Side-chain swaps in a minibinder against a Bacillaceae B12-binding protein

The target was a cobalamin B12-binding domain-containing protein from Bacillaceae, possibly represented here by a single domain.

Target sequence: MFSHTDKLSTALLKGDYFTSWHIIQQHINDGLNTYFIFDNVIRNAMYEIGQMWEENLINVADEHLATSICDYVLTRYGFSNISQTGIQNRAMVFCIEGEDHYLGAKMAASVLQEAGWQVQYLGPNLPLEFALYSARKWKPEVIGLSVSLTLHLPKLKEYITALEQLPHKPTVIVGSRLLEKYDFTPYITKTTVTANRVTDLQQFIEQHMVNVNE

The site centred on the largely helical stretch from target Leu149 to Lys155, flanked by Tyr182 and Tyr187 and by a patch around Trp53 and Glu54. All structures and outcomes reported here were computed, and none was measured.

The starting minibinder had 93 residues: GELTLDELLRMMARHFARNGLSEEDMRQVLKLNGLTDDEIDQAVGYVAREFPEIFSRIRGASERARRGPATLSPSTRRKLNKFLNENFKYLRQ

A model of the two together, with the target as the first chain:
């Protein structure tokens, strides 16, 4: 059941950047960390907007406006939290071809940057050919791949197979809210990492950084 | 306005054809979205008969799919509408 009482979703739908940022700033001032803000404040607002879209309470222009304002807020948040470390870890993050729900991938990229990683965020709707080209060139050790629609899952297997077989053997992390409801086993390998929430990505980063620090 | 079920099914068929996906891939996605084996046979058979040129371009498109049930049950229609609107609503411009 949905109720349109979320202050952030309301501000996003009005195109009100300043109110949207103020809400995020208040959570920061309350001492809440990036993982809480992304997994609860931003995720809940985006979920509410998605429900309104499904129920025809808003149209596509309304949804696009809200996404645009949220994108701007996330960009500002990311600049405030960039870590300046000598860490050599590299991650490449993008959405599967045809996937335009990109804010989850952007949040994943932001989390990696906050942890000090070098990140190439390639955005939504990236065909496999170009993902392979960029990954061969830059050789990221981690590839974050976002999928949000069950329709795209058959293509996910093709992506994972090709990316995991690159000569430098990157770890592929599949990010998706679909993991709450669906078994991804047919579409991934035993070495593929999955992340439903930004907190799942946090756990991966912490474990990976321990191994690197040996 | 809302897209009709036929329009949504056509969009699904085109998606599988354009992306080099197979009839088996389609059946697996439908199963993931809660359709029973009988309901999947209904859906795939309907696509095969209503959009034969598009269906023929789907990898592994079977002749036996065309011989499946002729109509979509109310349960199949409800499940297909839910699944297809969730996946294609954002892509309608």
């Amino acid at each position: 059941m949905f109720s349109h009482t979320d202050k952030l979703s309301t501000a996003l739908l009005k195109g009100d950047y300043f109110t949207s940022w103020h809400i995020i700033q208040q959570h920061i001032n309350d001492g809440l960390n990036t993982y809480f803000i992304f997994d609860n404040v931003i995720r809940n607002a985006m979920y509410e907007i998605g429900q309104m879209w499904e129920e025809n309470l808003i149209n596509v222009a309304d949804e696009h406006l809200a996404t645009s304002i949220c994108d701007y807020v996330l960009t500002r948040y990311g600049f405030s939290n960039i870590s300046q470390t000598g860490i050599q870890n590299r991650a490449m993050v993008f959405c599967i071809e045809g996937e335009d729900h990109y804010l989850g991938a952007k949040m994943a990229a932001s989390v990696l940057q906050e942890a000090g990683w070098q990140v190439q965020y390639l955005g939504p709707n990236l065909p496999l050919e170009f993902a392979l080209y960029s990954a061969r060139k830059w050789k990221p050790e981690v590839i974050g791949l976002s999928v949000s629609l069950t329709l795209h899952l058959p293509k996910l297997k093709e992506y994972i197979t090709a990316l995991e077989q690159l000569p430098h053997k990157p770890t592929v992390i599949v990010g998706s809210r679909l993991l709450e409801k669906y078994d991804f086993t047919p579409y991934i390998t035993k070495t593929t990492v999955t992340a439903n929430r930004v907190t799942d990505l946090q756990q991966f980063i912490e474990q990976h950084m321990v191994n690197v620090n040996e | 306005g809302e897209l009709t079920l036929d329009e949504l099914l056509r969009m699904m068929a085109r998606h599988f054809a354009r992306n080099g996906l197979s009839e088996e891939d389609m059946r697996q996605v439908l199963k993931l979205n809660g359709l029973t084996d009988d309901e999947i046979d209904q859906a795939v058979g309907y696509v095969a008969r209503e959009f034969p040129e598009i269906f023929s371009r789907i990898r592994g498109a079977s002749e036996r799919a065309r011989r499946g049930p002729a109509t979509l049950s109310p349960s199949t229609r409800r499940k297909l509408n839910k699944f297809l609107n969730e996946n294609f609503k954002y892509l309608r411009q």

Binder His15, Phe16, Asn87 and Phe88 gathered around target Leu151, while binder Leu21, Asp25 and Val29 lay against target Pro154. Each candidate was compared with its parent, the best design up to that point.

Asp25Leu, in binder helix 2, reduced predicted binding. Both side chains rested on target Pro154, but in the variant binder His15 lost its hold on target Leu151, and binder Asn19 left target Lys155. Although leucine is a natural partner for a proline ring, it may have shifted the neighbouring helix.

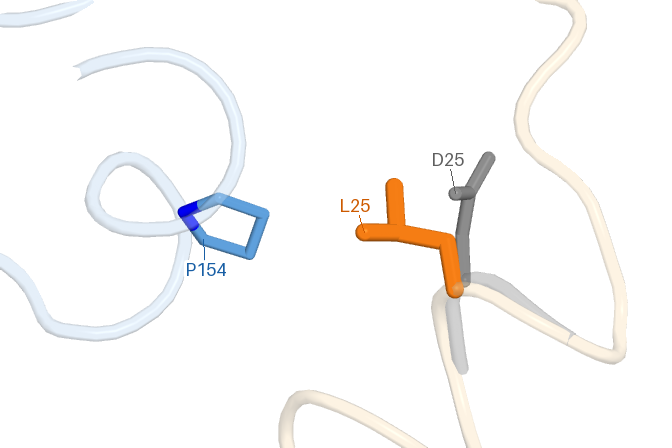
Asp25Leu beside target Pro154, with the old binder laid onto the new pose, the old side chain gray, the new one orange and target residues blue. Dashes in these pictures mark polar contacts in a single prediction; the text goes by what most predictions agree on, which may be fewer bonds.

Asn19Glu/Phe83Asp underperformed in silico. In the parent, Asn19 in helix 1 had met target Lys155, and Phe83 in helix 6 had grazed target Thr150 and Leu151. The candidate could not be placed reliably, so any pairing of glutamate with the lysine remained unknown. A charge near the hydrophobic Leu151 may have been costly, but neither swap was tested alone.

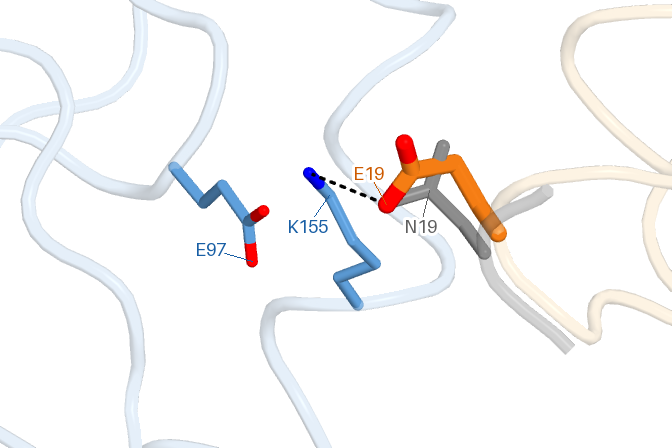
Asn19Glu with target Glu97 and Lys155.

With Leu32Tyr/Lys89Phe, the modelled interface deteriorated. Leu32 in helix 2 had sat against target Thr150 and Tyr182, while Lys89 in helix 6 had hydrogen-bonded to target Asn56 and the backbone of Trp53 and Glu54. Phenylalanine cannot make those side-chain bonds, and tyrosine needs more room than leucine. Either could have mattered, since the resulting pose was too uncertain to interpret.

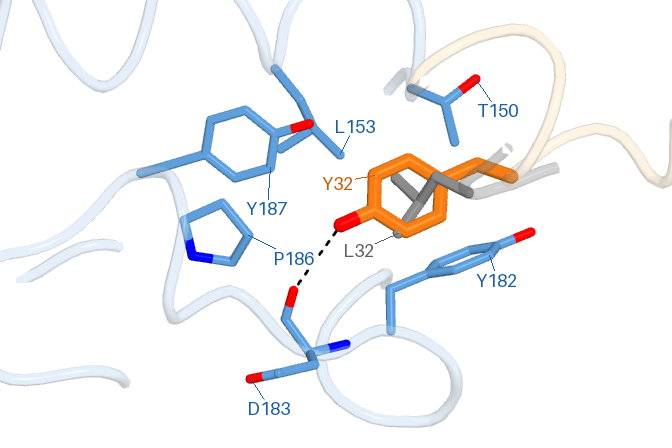
Leu32Tyr among target residues including Thr150, Leu153, Tyr182 and Tyr187.

Lys89Arg left predicted binding essentially unchanged. Arginine kept the contact with target Trp53 and exchanged lysine's hydrogen bonds for a salt bridge to target Glu54 and a hydrogen bond to His101. It also approached the like-charged target Arg177, so gains and costs may have cancelled. The starting design remained the parent.

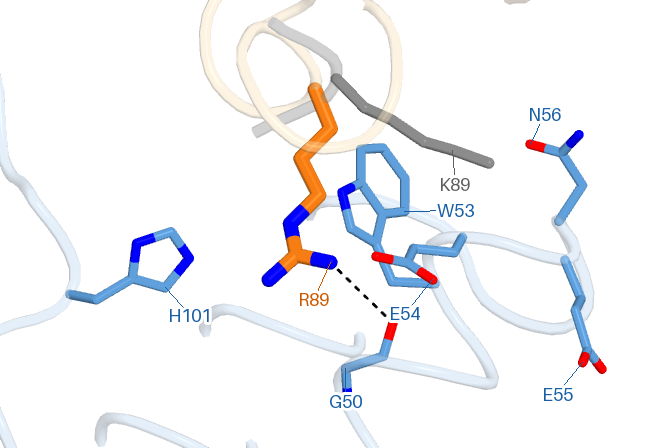
Lys89Arg with target Trp53, Glu54, Asn56 and His101.

Gln28Asn/Asn87Gln improved predicted binding and became the parent. In helix 2, Gln28 had only brushed target Tyr187, and Asn28 made no lasting contact. In helix 6, Gln87 gave up asparagine's bond to the target Thr150 backbone, kept those to the Thr150 side chain and Leu151 backbone, and extended its packing to Leu149. Its extra methylene plausibly suited this mixed polar and hydrophobic surface, although the swaps came together. Binder Lys89 meanwhile lost its bonds to the target backbone.

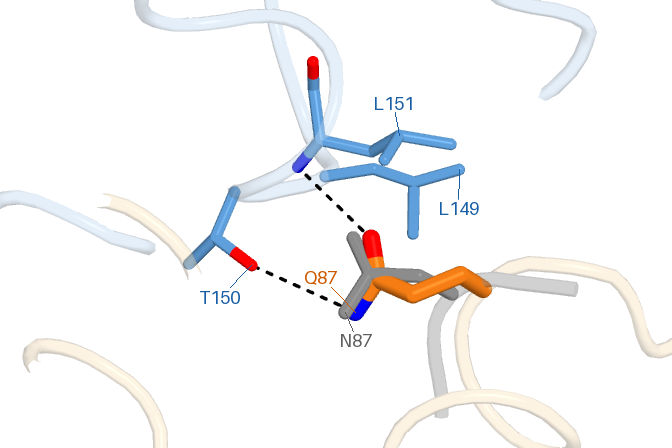
Asn87Gln against target Leu149, Thr150 and Leu151.

On this new parent, Lys89Arg outperformed in silico and was carried forward. Lysine had been lying against target Trp53 and His101. Arginine preserved both contacts and added a hydrogen bond to His101, while binder Tyr90 gained contact with Trp53. The swap may have helped here, unlike before, because lysine had fewer bonds to give up.

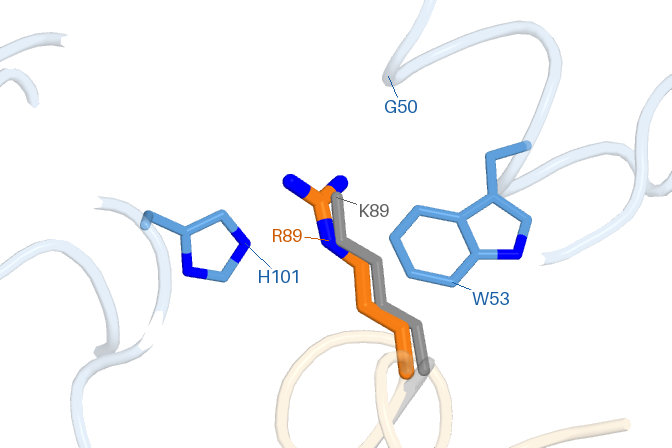
Lys89Arg with target Gly50, Trp53 and His101.

Asn33His/Arg64Glu made no appreciable difference to predicted binding and was set aside. His33 in helix 2 kept asparagine's hydrogen bond to target Thr150 and also laid its ring against that residue. Position 64, in helix 5, had no persistent target contact in either form. Binder Tyr90 moved from target His64 and Asp100 toward Glu54 and Leu149.

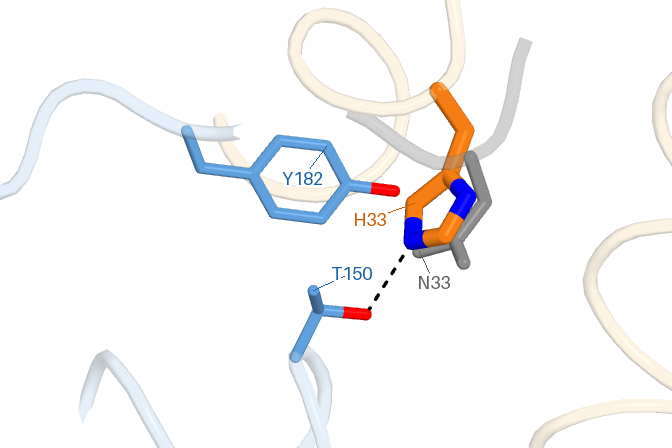
Asn33His near target Thr150 and Tyr182.

Arg14Glu/Asn33His/Gly68Ala was predicted to bind more tightly, and all three swaps were retained. His33 again bonded to and pressed against target Thr150, binder Leu32 regained contact with that threonine, and binder Arg89 reached target Glu54. Neither position 14 in helix 1 nor position 68 in a loop engaged the target steadily. Because His33 had made the same contacts without benefit in the preceding candidate, it could not be given the credit. Altered surface charge or a stiffer loop may have contributed.

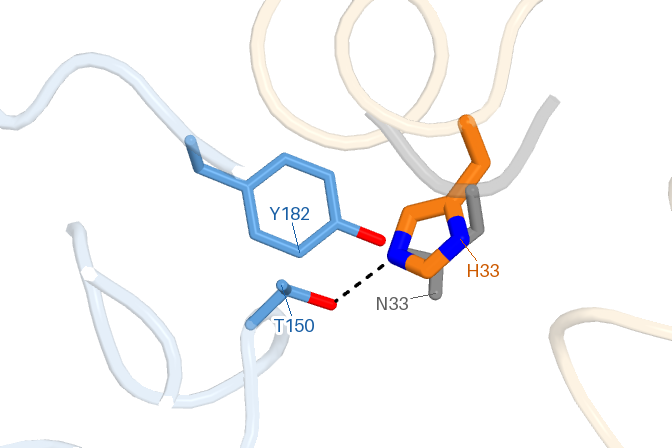
Asn33His near target Thr150 and Tyr182.

Predicted binding held level with Arg18Asp/Tyr90His, and the parent stayed. Position 18 in helix 1 lacked a stable target contact before and after the charge reversal. In helix 6, histidine lay against target Trp53 as tyrosine had, suggesting that a smaller ring could serve there.

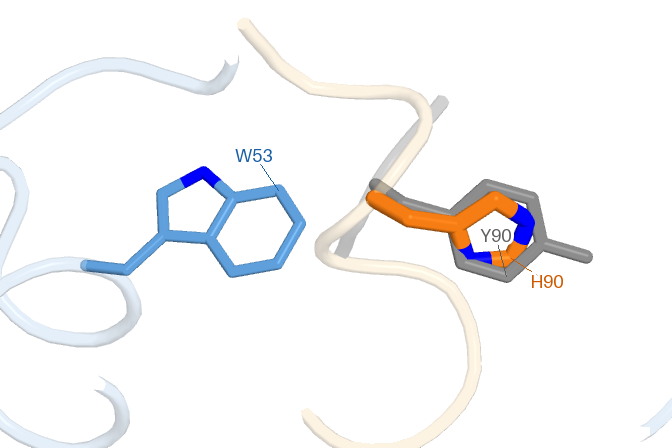
Tyr90His beside target Trp53.

Asn28Gln/Phe83Met performed about as well as the parent in silico and was not adopted. The longer Gln28 reached target Pro186 and Tyr187, while Met83, like phenylalanine, only skimmed Leu151. Binder His33 gained a hydrogen bond to target Tyr182, but binder Asn19 lost contact with Lys155.

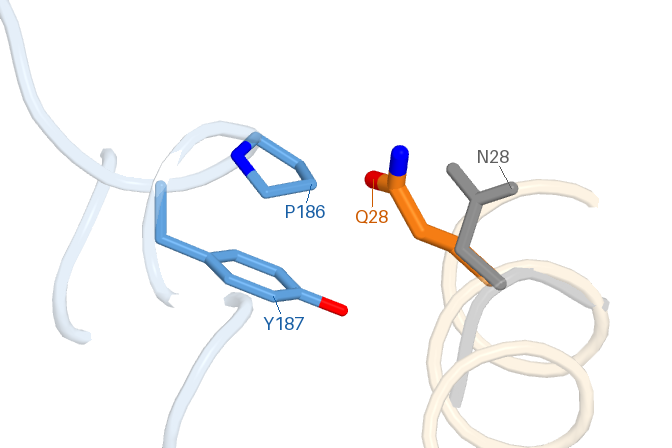
Asn28Gln with target Pro186 and Tyr187.

The modelled interface deteriorated sharply with Leu32Val. Valine still touched target Thr150 and Tyr182, so the contacts alone did not explain the size of the loss. Being shorter and branched next to the backbone, it may have filled the space less well and been less suited to helix 2.

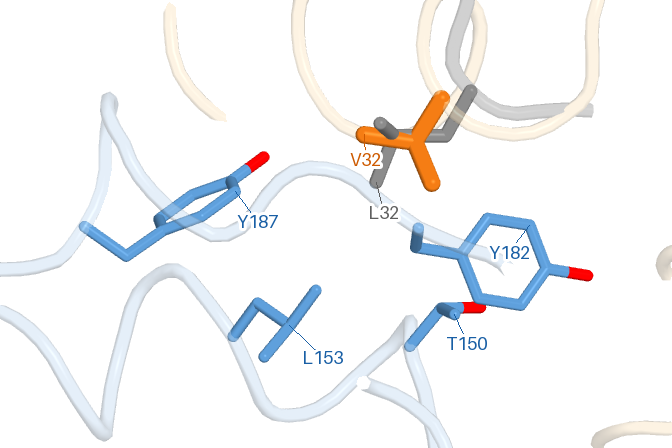
Leu32Val among target Thr150, Leu153, Tyr182 and Tyr187.

Phe16Trp/Leu32Tyr was predicted to bind far more weakly. Phe16 in helix 1 had leaned on target Leu151, and Leu32 on Thr150 and Tyr182, but no dependable pose emerged once both were enlarged. Crowding was a plausible cause, though it could not be assigned to either position.

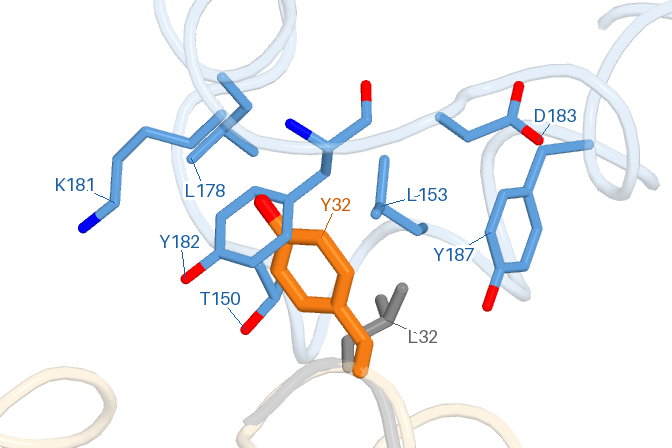
Leu32Tyr, with the variant laid onto the earlier design's pose, among target residues including Thr150, Leu153, Tyr182 and Tyr187.

Leu21Met/Leu32Phe/Gln93Phe greatly reduced predicted binding. Loop residue Met21 kept leucine's contacts with target Pro154 and Lys155, and the terminal Phe93 lost glutamine's faint contact with target Asn59 and Val60. Phe32 stayed on target Tyr182 but left Thr150 for Leu153 and Tyr187. Although this swap was not isolated, every candidate replacing Leu32 had underperformed, which suggested a need for leucine's particular shape.

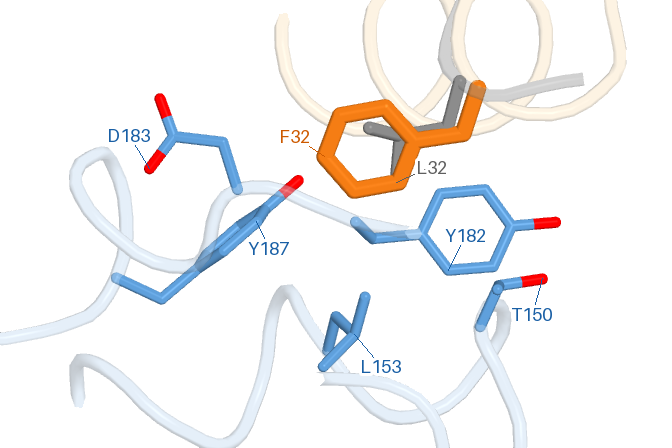
Leu32Phe among target Thr150, Leu153, Tyr182 and Tyr187.

Leu21His/Gln87Asn underperformed the parent in silico. His21 still met target Pro154 and Lys155, while Asn87 kept glutamine's partners and added a bond to the Thr150 backbone, so lost contacts offered no explanation. Possible causes included a more polar ring against the proline, a poorer fit of the shorter amide, and a new approach of binder Lys82 to the like-charged target Lys181.

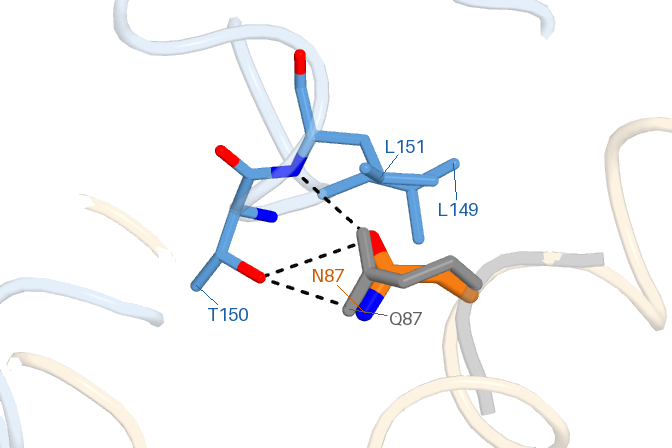
Gln87Asn against target Leu149, Thr150 and Leu151.

Asn28Gln alone left predicted binding about the same, and the parent was kept. Glutamine again reached target Pro186 and Tyr187 as binder Asn19 lost Lys155. This indifference suggested that Gln87 had driven the earlier gain from Gln28Asn/Asn87Gln, although the background had since changed.

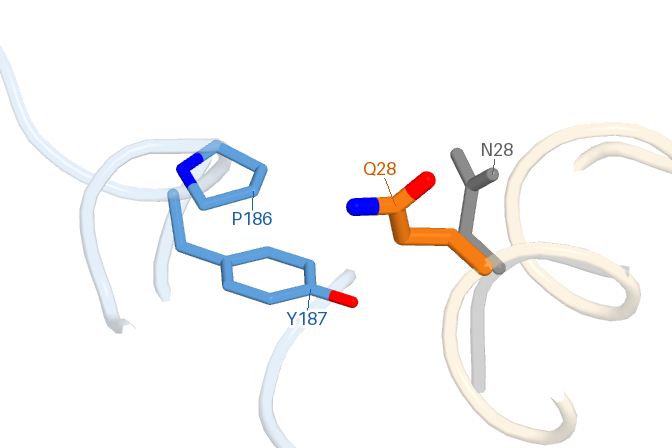
Asn28Gln with target Pro186 and Tyr187.

The best design overall carried Arg14Glu/Gln28Asn/Asn33His/Gly68Ala/Asn87Gln/Lys89Arg. It had a confidently modelled interface and far outperformed the starting design in silico.

Final sequence: GELTLDELLRMMAEHFARNGLSEEDMRNVLKLHGLTDDEIDQAVGYVAREFPEIFSRIRGASERARRAPATLSPSTRRKLNKFLNEQFRYLRQ

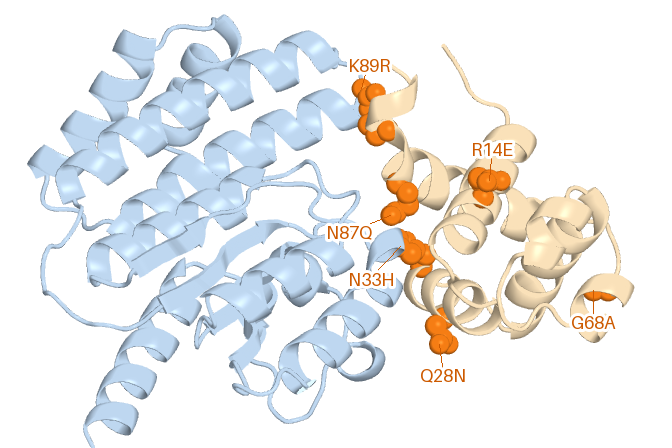
The final complex, with the target pale blue, the binder pale orange and side chains that differ from the start as orange spheres.

Overall, the predictions favored a binder that surrounded target Leu151 with His15, Phe16, Gln87 and Phe88, and covered target Pro154 with Leu21, Asp25 and Val29. Target Thr150 was served by hydrogen-bonding side chains at binder positions 33 and 87, with glutamine apparently preferable at 87. Leucine at 32, against target Thr150 and Tyr182, was the clearest preference. The target Trp53 patch suited a long, basic side chain at 89, with arginine favored in the later background, and a ring at 90. Extra contacts from position 28 brought no predicted gain. The predictions argued against valine at 32 and leucine at 25 and, less certainly because the swaps were combined, against aromatics at 32 or 89, tryptophan at 16, histidine at 21 and acidic residues at 19 and 83.